The target is a Peptidase A2 domain-containing protein from the TACK group.

Target sequence: MKCTLELADEYEYLKEDYVEPYPVVSIRLHRRELKGVIAVNALVDTGFDGALILSRSLGDYISRYVEPDGFEELDAAWIGIPCDVYVVNVQIDGRWFRVKSYLPRAGDLGTIVGRILLNKVYICLRGPERKLYFAKTPPSKSRR

Starting antibody Fv, numbered sequentially along each chain: VH: DVQLQESGPSLVKPSQTLSLTCSVTGDSIEFLYWSWIRKFPGNRLEYMGYVTGEDSTRYNPSLKSRISITRDTSKNQYYLDLNSVTTEDTATYYCANLYRGYWGQGTLVTVSA VL: DIVLTQSPATLSVTPGNSVSLSCRASQSVGKYLHWYQQKSHESPRLLIKYASKLESGIPSRFRGRGRGTRFRLSINSVETEDFGMYFCQQDVQQPLTFGGGTKLEIK

Predicted complex (target, then binder):
Amino acid sequence: MKCTLELADEYEYLKEDYVEPYPVVSIRLHRRELKGVIAVNALVDTGFDGALILSRSLGDYISRYVEPDGFEELDAAWIGIPCDVYVVNVQIDGRWFRVKSYLPRAGDLGTIVGRILLNKVYICLRGPERKLYFAKTPPSKSRR
Amino acid sequence: DVQLQESGPSLVKPSQTLSLTCSVTGDSIEFLYWSWIRKFPGNRLEYMGYVTGEDSTRYNPSLKSRISITRDTSKNQYYLDLNSVTTEDTATYYCANLYRGYWGQGTLVTVSA
Amino acid sequence: DIVLTQSPATLSVTPGNSVSLSCRASQSVGKYLHWYQQKSHESPRLLIKYASKLESGIPSRFRGRGRGTRFRLSINSVETEDFGMYFCQQDVQQPLTFGGGTKLEIK
């Protein structure tokens, strides 16, 4: 069975030692104070109900130029993780969205895209091929 | 410049709902953290909670289910509803964005029979 | 809840002299301690973020220091416009909490 959507941009899963390959996408991040656009690879994580978690390195870079916009405790495994919050513009699938991004005050969870962004795009995960694709808007008459 | 202005009744009877509006000009309320803080007689400040992007809220547990903070982005306003008030809820109420240092001028609400 | 204890409750000072206000947290707040000033009939005004970072437009006679559980706000050469209430506030744990305040008044 194949995805019935017309596939567009292709991404390779990332492979690291002792970890099953996992889906990543390229996103672009912008905020006025940064004087440019940052491109990063982000883990696609449908288990995260926010938009974006910042890696330590990305967050440390942003924090040199931008003061936090807020503070939240991010729930993970029954533990609240204290995070600084930065409102940023993120491009995913060629479209820009203004979202909250979470930087843990300690530690490094990596760069992660969650459901706030993933629910705005059509994504096809083709695990056996270790690839993912963005897809175009489904046709109004599509039936399988 | 950003300005915050509280509005609502100055007198509320016990057991009623205290309802206040914060009107924000000079910035959109869509994504930042928009809070309510109150100052009791005797100068004690209490953080009540916030509303932020995606209508996400966080409330001081001391207010339990009595509090609701909502917003209307089309009017650039956010609101406080505090249910079942008593005379102990008499305070000056401020709307604020703590992380940007924006505060309204405050509105005194007296709860009295 | 993290309790912030400010001392003294009232501090009387002659303009031109310097003062130091104390804030103690019931548990570590790291650097996440902020200072506010509130004059009579005015809204609170943010003076210092993150223990020591002076906000734009705040006179350099204000200085914050501290980390963990003990913090101080210093005012060098107090001016008449500085009289009023001073509050500390933490944002390391919800709910956010304020100290009980120090009233700075003319001697």

All structures and binding effects here are computed, not measured.

## Trial 1

Problem: Light-chain K49, in the framework, forms a salt bridge with target E67. Is K49R predicted to strengthen or weaken binding?

Solution: Neither; predicted binding stays about the same, and the parent sequence keeps K49. Arginine only grazes E67, but light-chain E55 no longer crowds that like charge and light-chain Q94 meets target F71, possibly compensating.

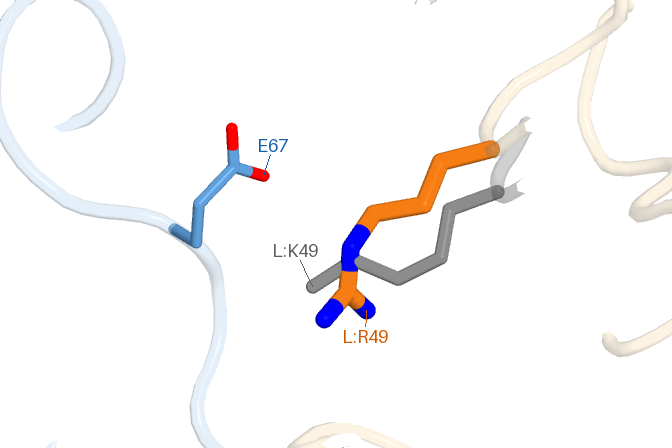
Light-chain K49R beside target E67, with the old side chain gray, the new one orange and target residues blue. In every panel, a dashed line is a polar contact in that particular model; the text goes by what most predictions agree on, which may be fewer bonds.

## Trial 2

Problem: Heavy-chain Y50, in CDR-H2, brushes target F71 and E72. What happens to binding with Y50E?

Solution: Predicted binding gets weaker, so Y50 stays. No reliable bound structure emerges, though a carboxylate near target E72 could be repelled.

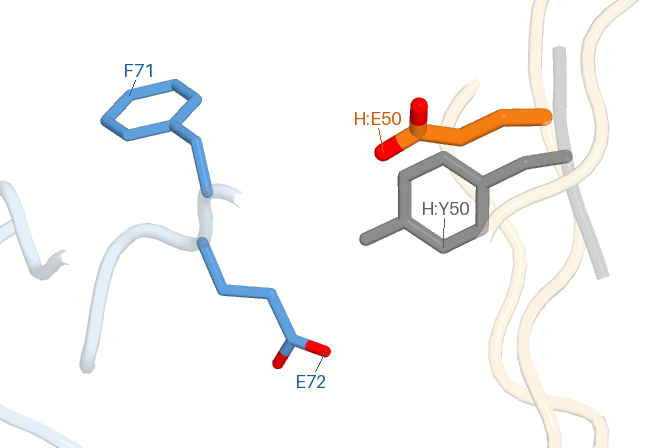
Heavy-chain Y50E with target F71 and E72.

## Trial 3

Problem: Light-chain Q93, in CDR-L3, lightly contacts target F71 and E73. What would you expect from Q93G?

Solution: Expect weaker binding; Q93 is retained. The binder's placement becomes uncertain, perhaps because glycine loosens the loop.

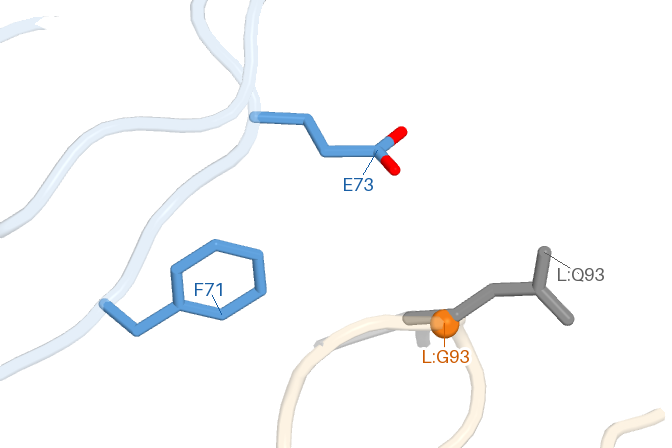
Light-chain Q93G with target F71 and E73.

## Trial 4

Problem: Light-chain V92, in CDR-L3, grazes target F71, E73 and R105. Is V92P predicted to strengthen or weaken binding?

Solution: It is predicted to weaken it greatly and is dropped. The complex cannot be modelled confidently, but proline may distort the backbone beside light-chain D91, which holds target R105.

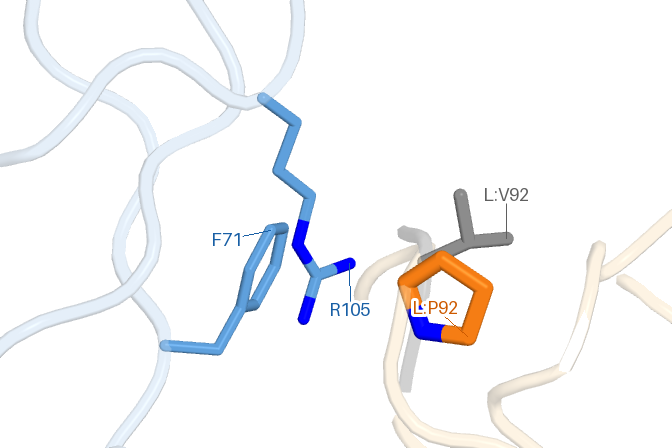
Light-chain V92P with target F71 and R105.

## Trial 5

Problem: Heavy-chain T52, in CDR-H2, just reaches target E72 and K100. What happens if we go with T52S?

Solution: Predicted binding improves, and T52S enters the parent sequence. Serine merely brushes K100, so the contacts do not explain the gain.

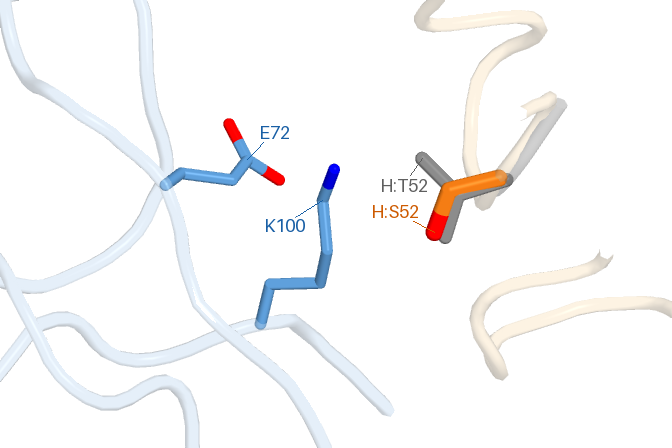
Heavy-chain T52S with target E72 and K100.

## Trial 6

Problem: Light-chain Y32, in CDR-L1, rests against target R105. What would you expect from Y32L?

Solution: Expect much weaker binding; Y32 stays. There is no dependable structure to inspect, but an aromatic ring can stack against arginine's flat, charged group in a way leucine cannot, which may explain the loss.

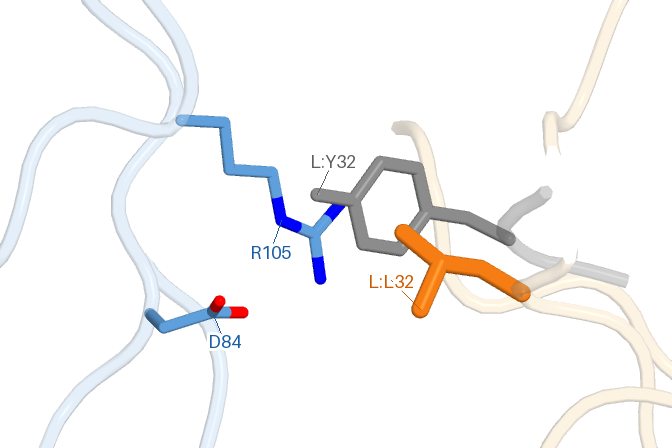
Light-chain Y32L with target D84 and R105.

## Trial 7

Problem: Light-chain Y50, in CDR-L2, skims target P68. Is Y50H predicted to strengthen or weaken binding?

Solution: It is predicted to weaken it, so Y50 remains. Histidine finds no stable contact, light-chain K49 loses its salt bridge to target E67, and heavy-chain Y33 leaves target D69. The larger ring may help seat this edge of the interface.

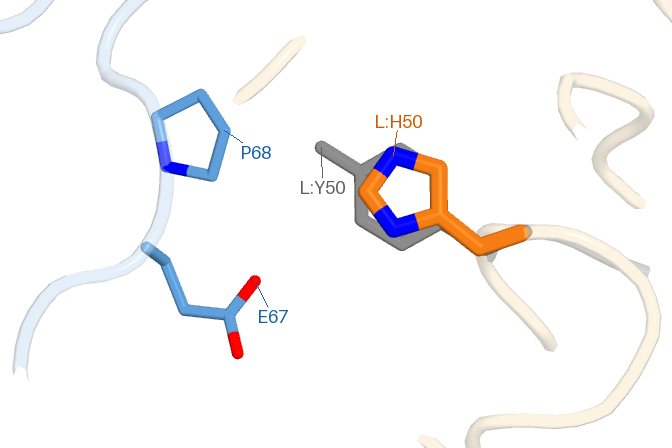
Light-chain Y50H with target E67 and P68.

## Trial 8

Problem: Light-chain Q94, in CDR-L3, lies against target E73. What happens to binding with Q94M?

Solution: Very little; predicted binding is roughly unchanged, and Q94 stays. Methionine settles on the hydrophobic target F71 instead, apparently an even trade.

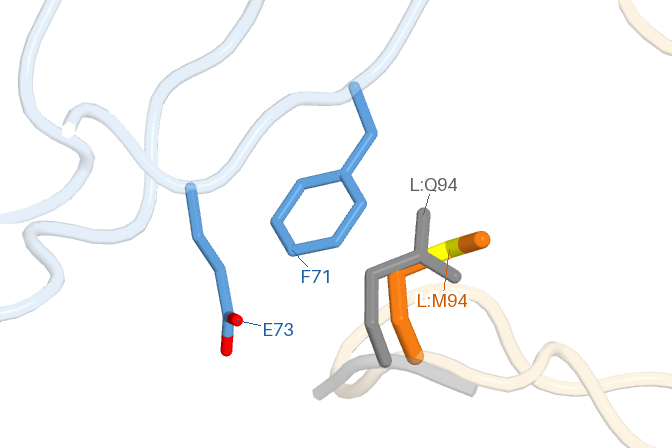
Light-chain Q94M with target F71 and E73.

## Trial 9

Problem: Heavy-chain F31, in CDR-H1, sits against target V87 and R98. What would you expect from F31L?

Solution: Expect stronger binding; F31L joins the parent sequence. Leucine keeps both contacts and adds target V99 and K100. Heavy-chain S52 and S56 gain hydrogen bonds to target K100 and E72 respectively, although heavy-chain Y33 leaves target D69. The smaller hydrophobic side chain probably lets the loops sit closer to these strands.

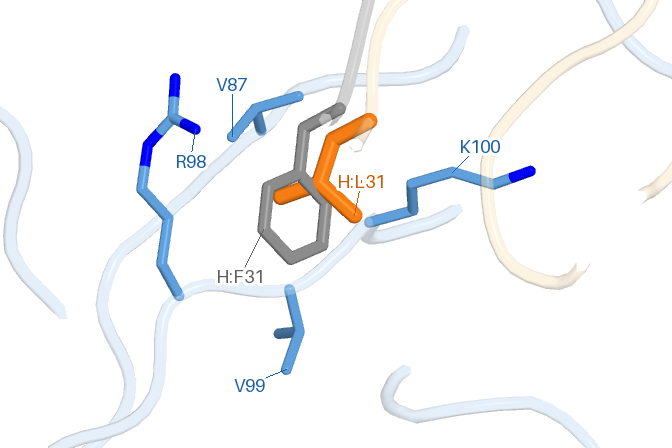
Heavy-chain F31L with target V87, R98, V99 and K100.

## Trial 10

Problem: Light-chain D91, in CDR-L3, holds target R105 through a salt bridge and a backbone hydrogen bond. Is D91S predicted to strengthen or weaken binding?

Solution: Neither; predicted binding is similar, and D91 is kept. Serine preserves only the backbone bond, suggesting that the charge contributes little.

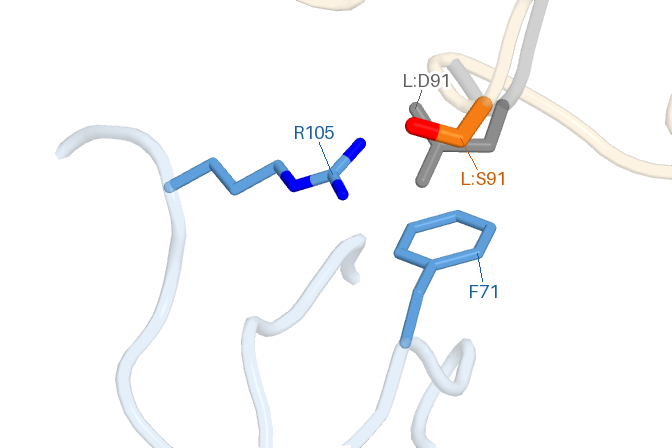
Light-chain D91S with target F71 and R105.

## Trial 11

Problem: Heavy-chain G53, in CDR-H2, makes a backbone hydrogen bond to target K100. What happens if we go with G53T?

Solution: Predicted binding gets far weaker, so G53 stays. Threonine presses against K100 without that bond, heavy-chain L31 loses target V99 and K100, and heavy-chain E54 loses target I116. The added bulk probably wedges the surfaces apart.

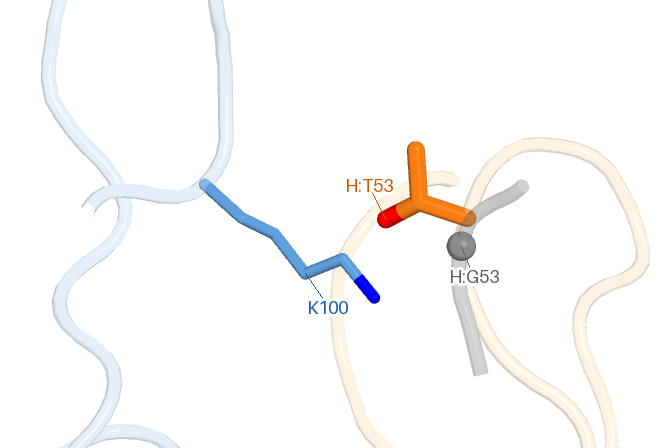
Heavy-chain G53T with target K100.

## Trial 12

Problem: Light-chain V92 now has only glancing contact with target F71 and R105. What would you expect from V92N?

Solution: Expect stronger binding; V92N is carried forward. Asparagine only brushes target F71, P82 and R105. Elsewhere, heavy-chain E54 gains packing against target K100 and a hydrogen bond to its backbone, while light-chain Q94 meets target E73. The benefit looks indirect: asparagine may allow a loop shape that valine disfavors and proline prevents.

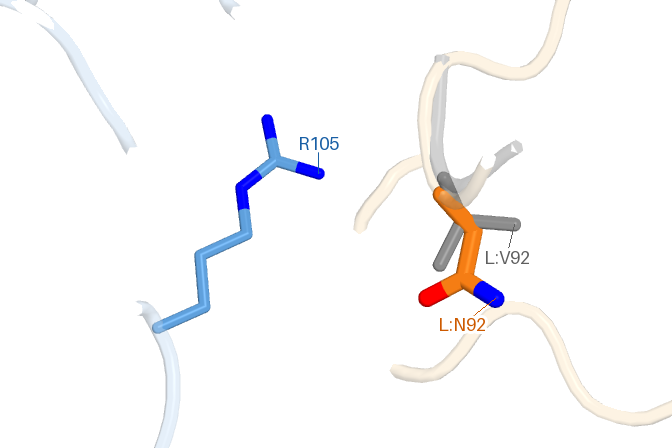
Light-chain V92N with target R105.

## Trial 13

Problem: Heavy-chain E54, in CDR-H2, lies against target K100 and I116 and hydrogen-bonds to the K100 backbone. Is E54D predicted to strengthen or weaken binding?

Solution: It is predicted to weaken it sharply, so E54 remains. Aspartate still touches K100 and gains a salt bridge to it, but loses the backbone bond and I116. Heavy-chain L31 and G53 lose their K100 contacts, and heavy-chain S56 switches its hydrogen bond from target E72 to K100. Glutamate's reach seems to matter more than the new charge pair.

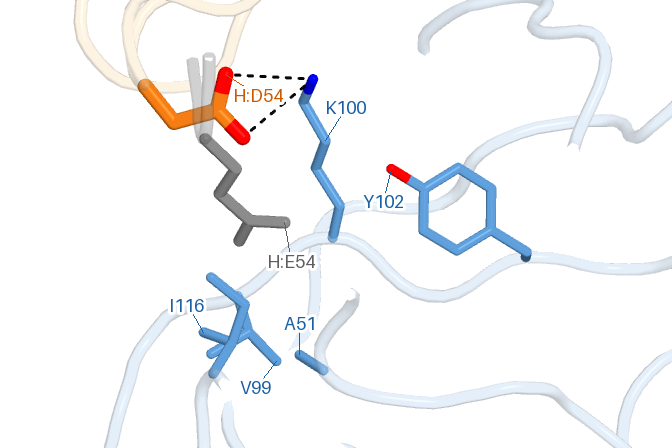
Heavy-chain E54D with target A51, V99, K100, Y102 and I116.

## Trial 14

Problem: Light-chain Q94 now rests on target E73 and makes a backbone hydrogen bond to it. What happens to binding with Q94Y?

Solution: Predicted binding is roughly unchanged, and Q94 stays. Tyrosine keeps both interactions, leans on target F71 and hydrogen-bonds to its backbone. Heavy-chain E54 loses its hold on target K100, which may cancel the gain.

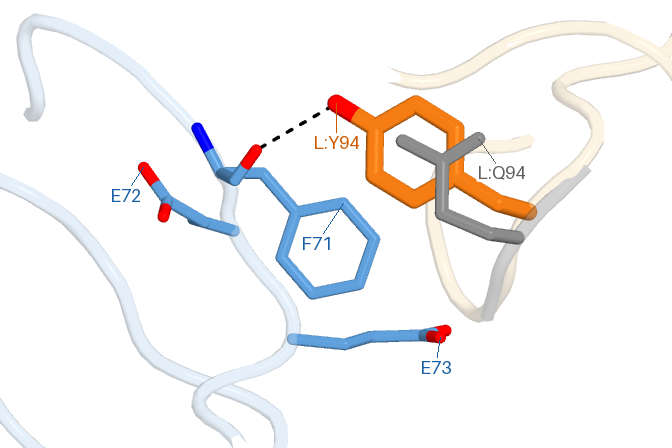
Light-chain Q94Y with target F71, E72 and E73.

## What the target wants

The best design carries heavy-chain F31L/T52S and light-chain V92N. It is predicted to bind far better than the start, with a confidently modelled interface.

Final sequence: VH: DVQLQESGPSLVKPSQTLSLTCSVTGDSIELLYWSWIRKFPGNRLEYMGYVSGEDSTRYNPSLKSRISITRDTSKNQYYLDLNSVTTEDTATYYCANLYRGYWGQGTLVTVSA VL: DIVLTQSPATLSVTPGNSVSLSCRASQSVGKYLHWYQQKSHESPRLLIKYASKLESGIPSRFRGRGRGTRFRLSINSVETEDFGMYFCQQDNQQPLTFGGGTKLEIK

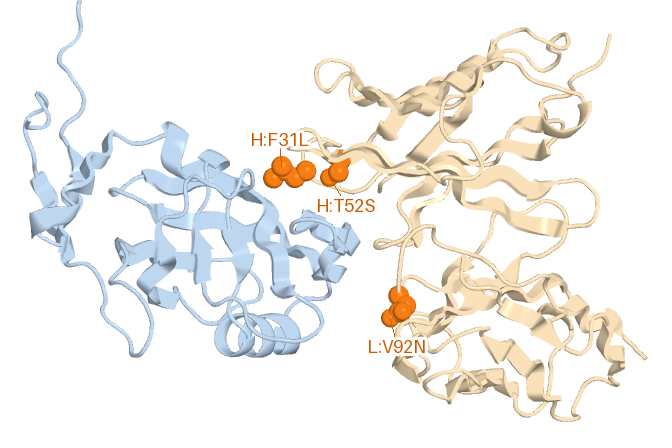
The final complex, with the target pale blue, the binder pale orange and the mutated side chains as orange spheres.

The predictions favor a close heavy-chain fit around target K100: leucine at 31, a small serine at 52, glycine at 53 and a long glutamate at 54. On the light chain, they favor tyrosines at 32 and 50, against target R105 and P68, and asparagine at 92. Light-chain 49, 91 and 94 tolerate the mutations tried.

Heavy-chain aromatics Y33 and Y99 cover the target strand from D69 to E72, while heavy-chain R58 pairs with target E73 and D75, and heavy-chain R100 with target D69. These positions appear to carry much of the modelled interface, though no trial tests them.

The predictions disfavor added bulk at heavy-chain 53, a shorter acid at heavy-chain 54, glutamate at heavy-chain 50, proline at light-chain 92 and glycine at light-chain 93.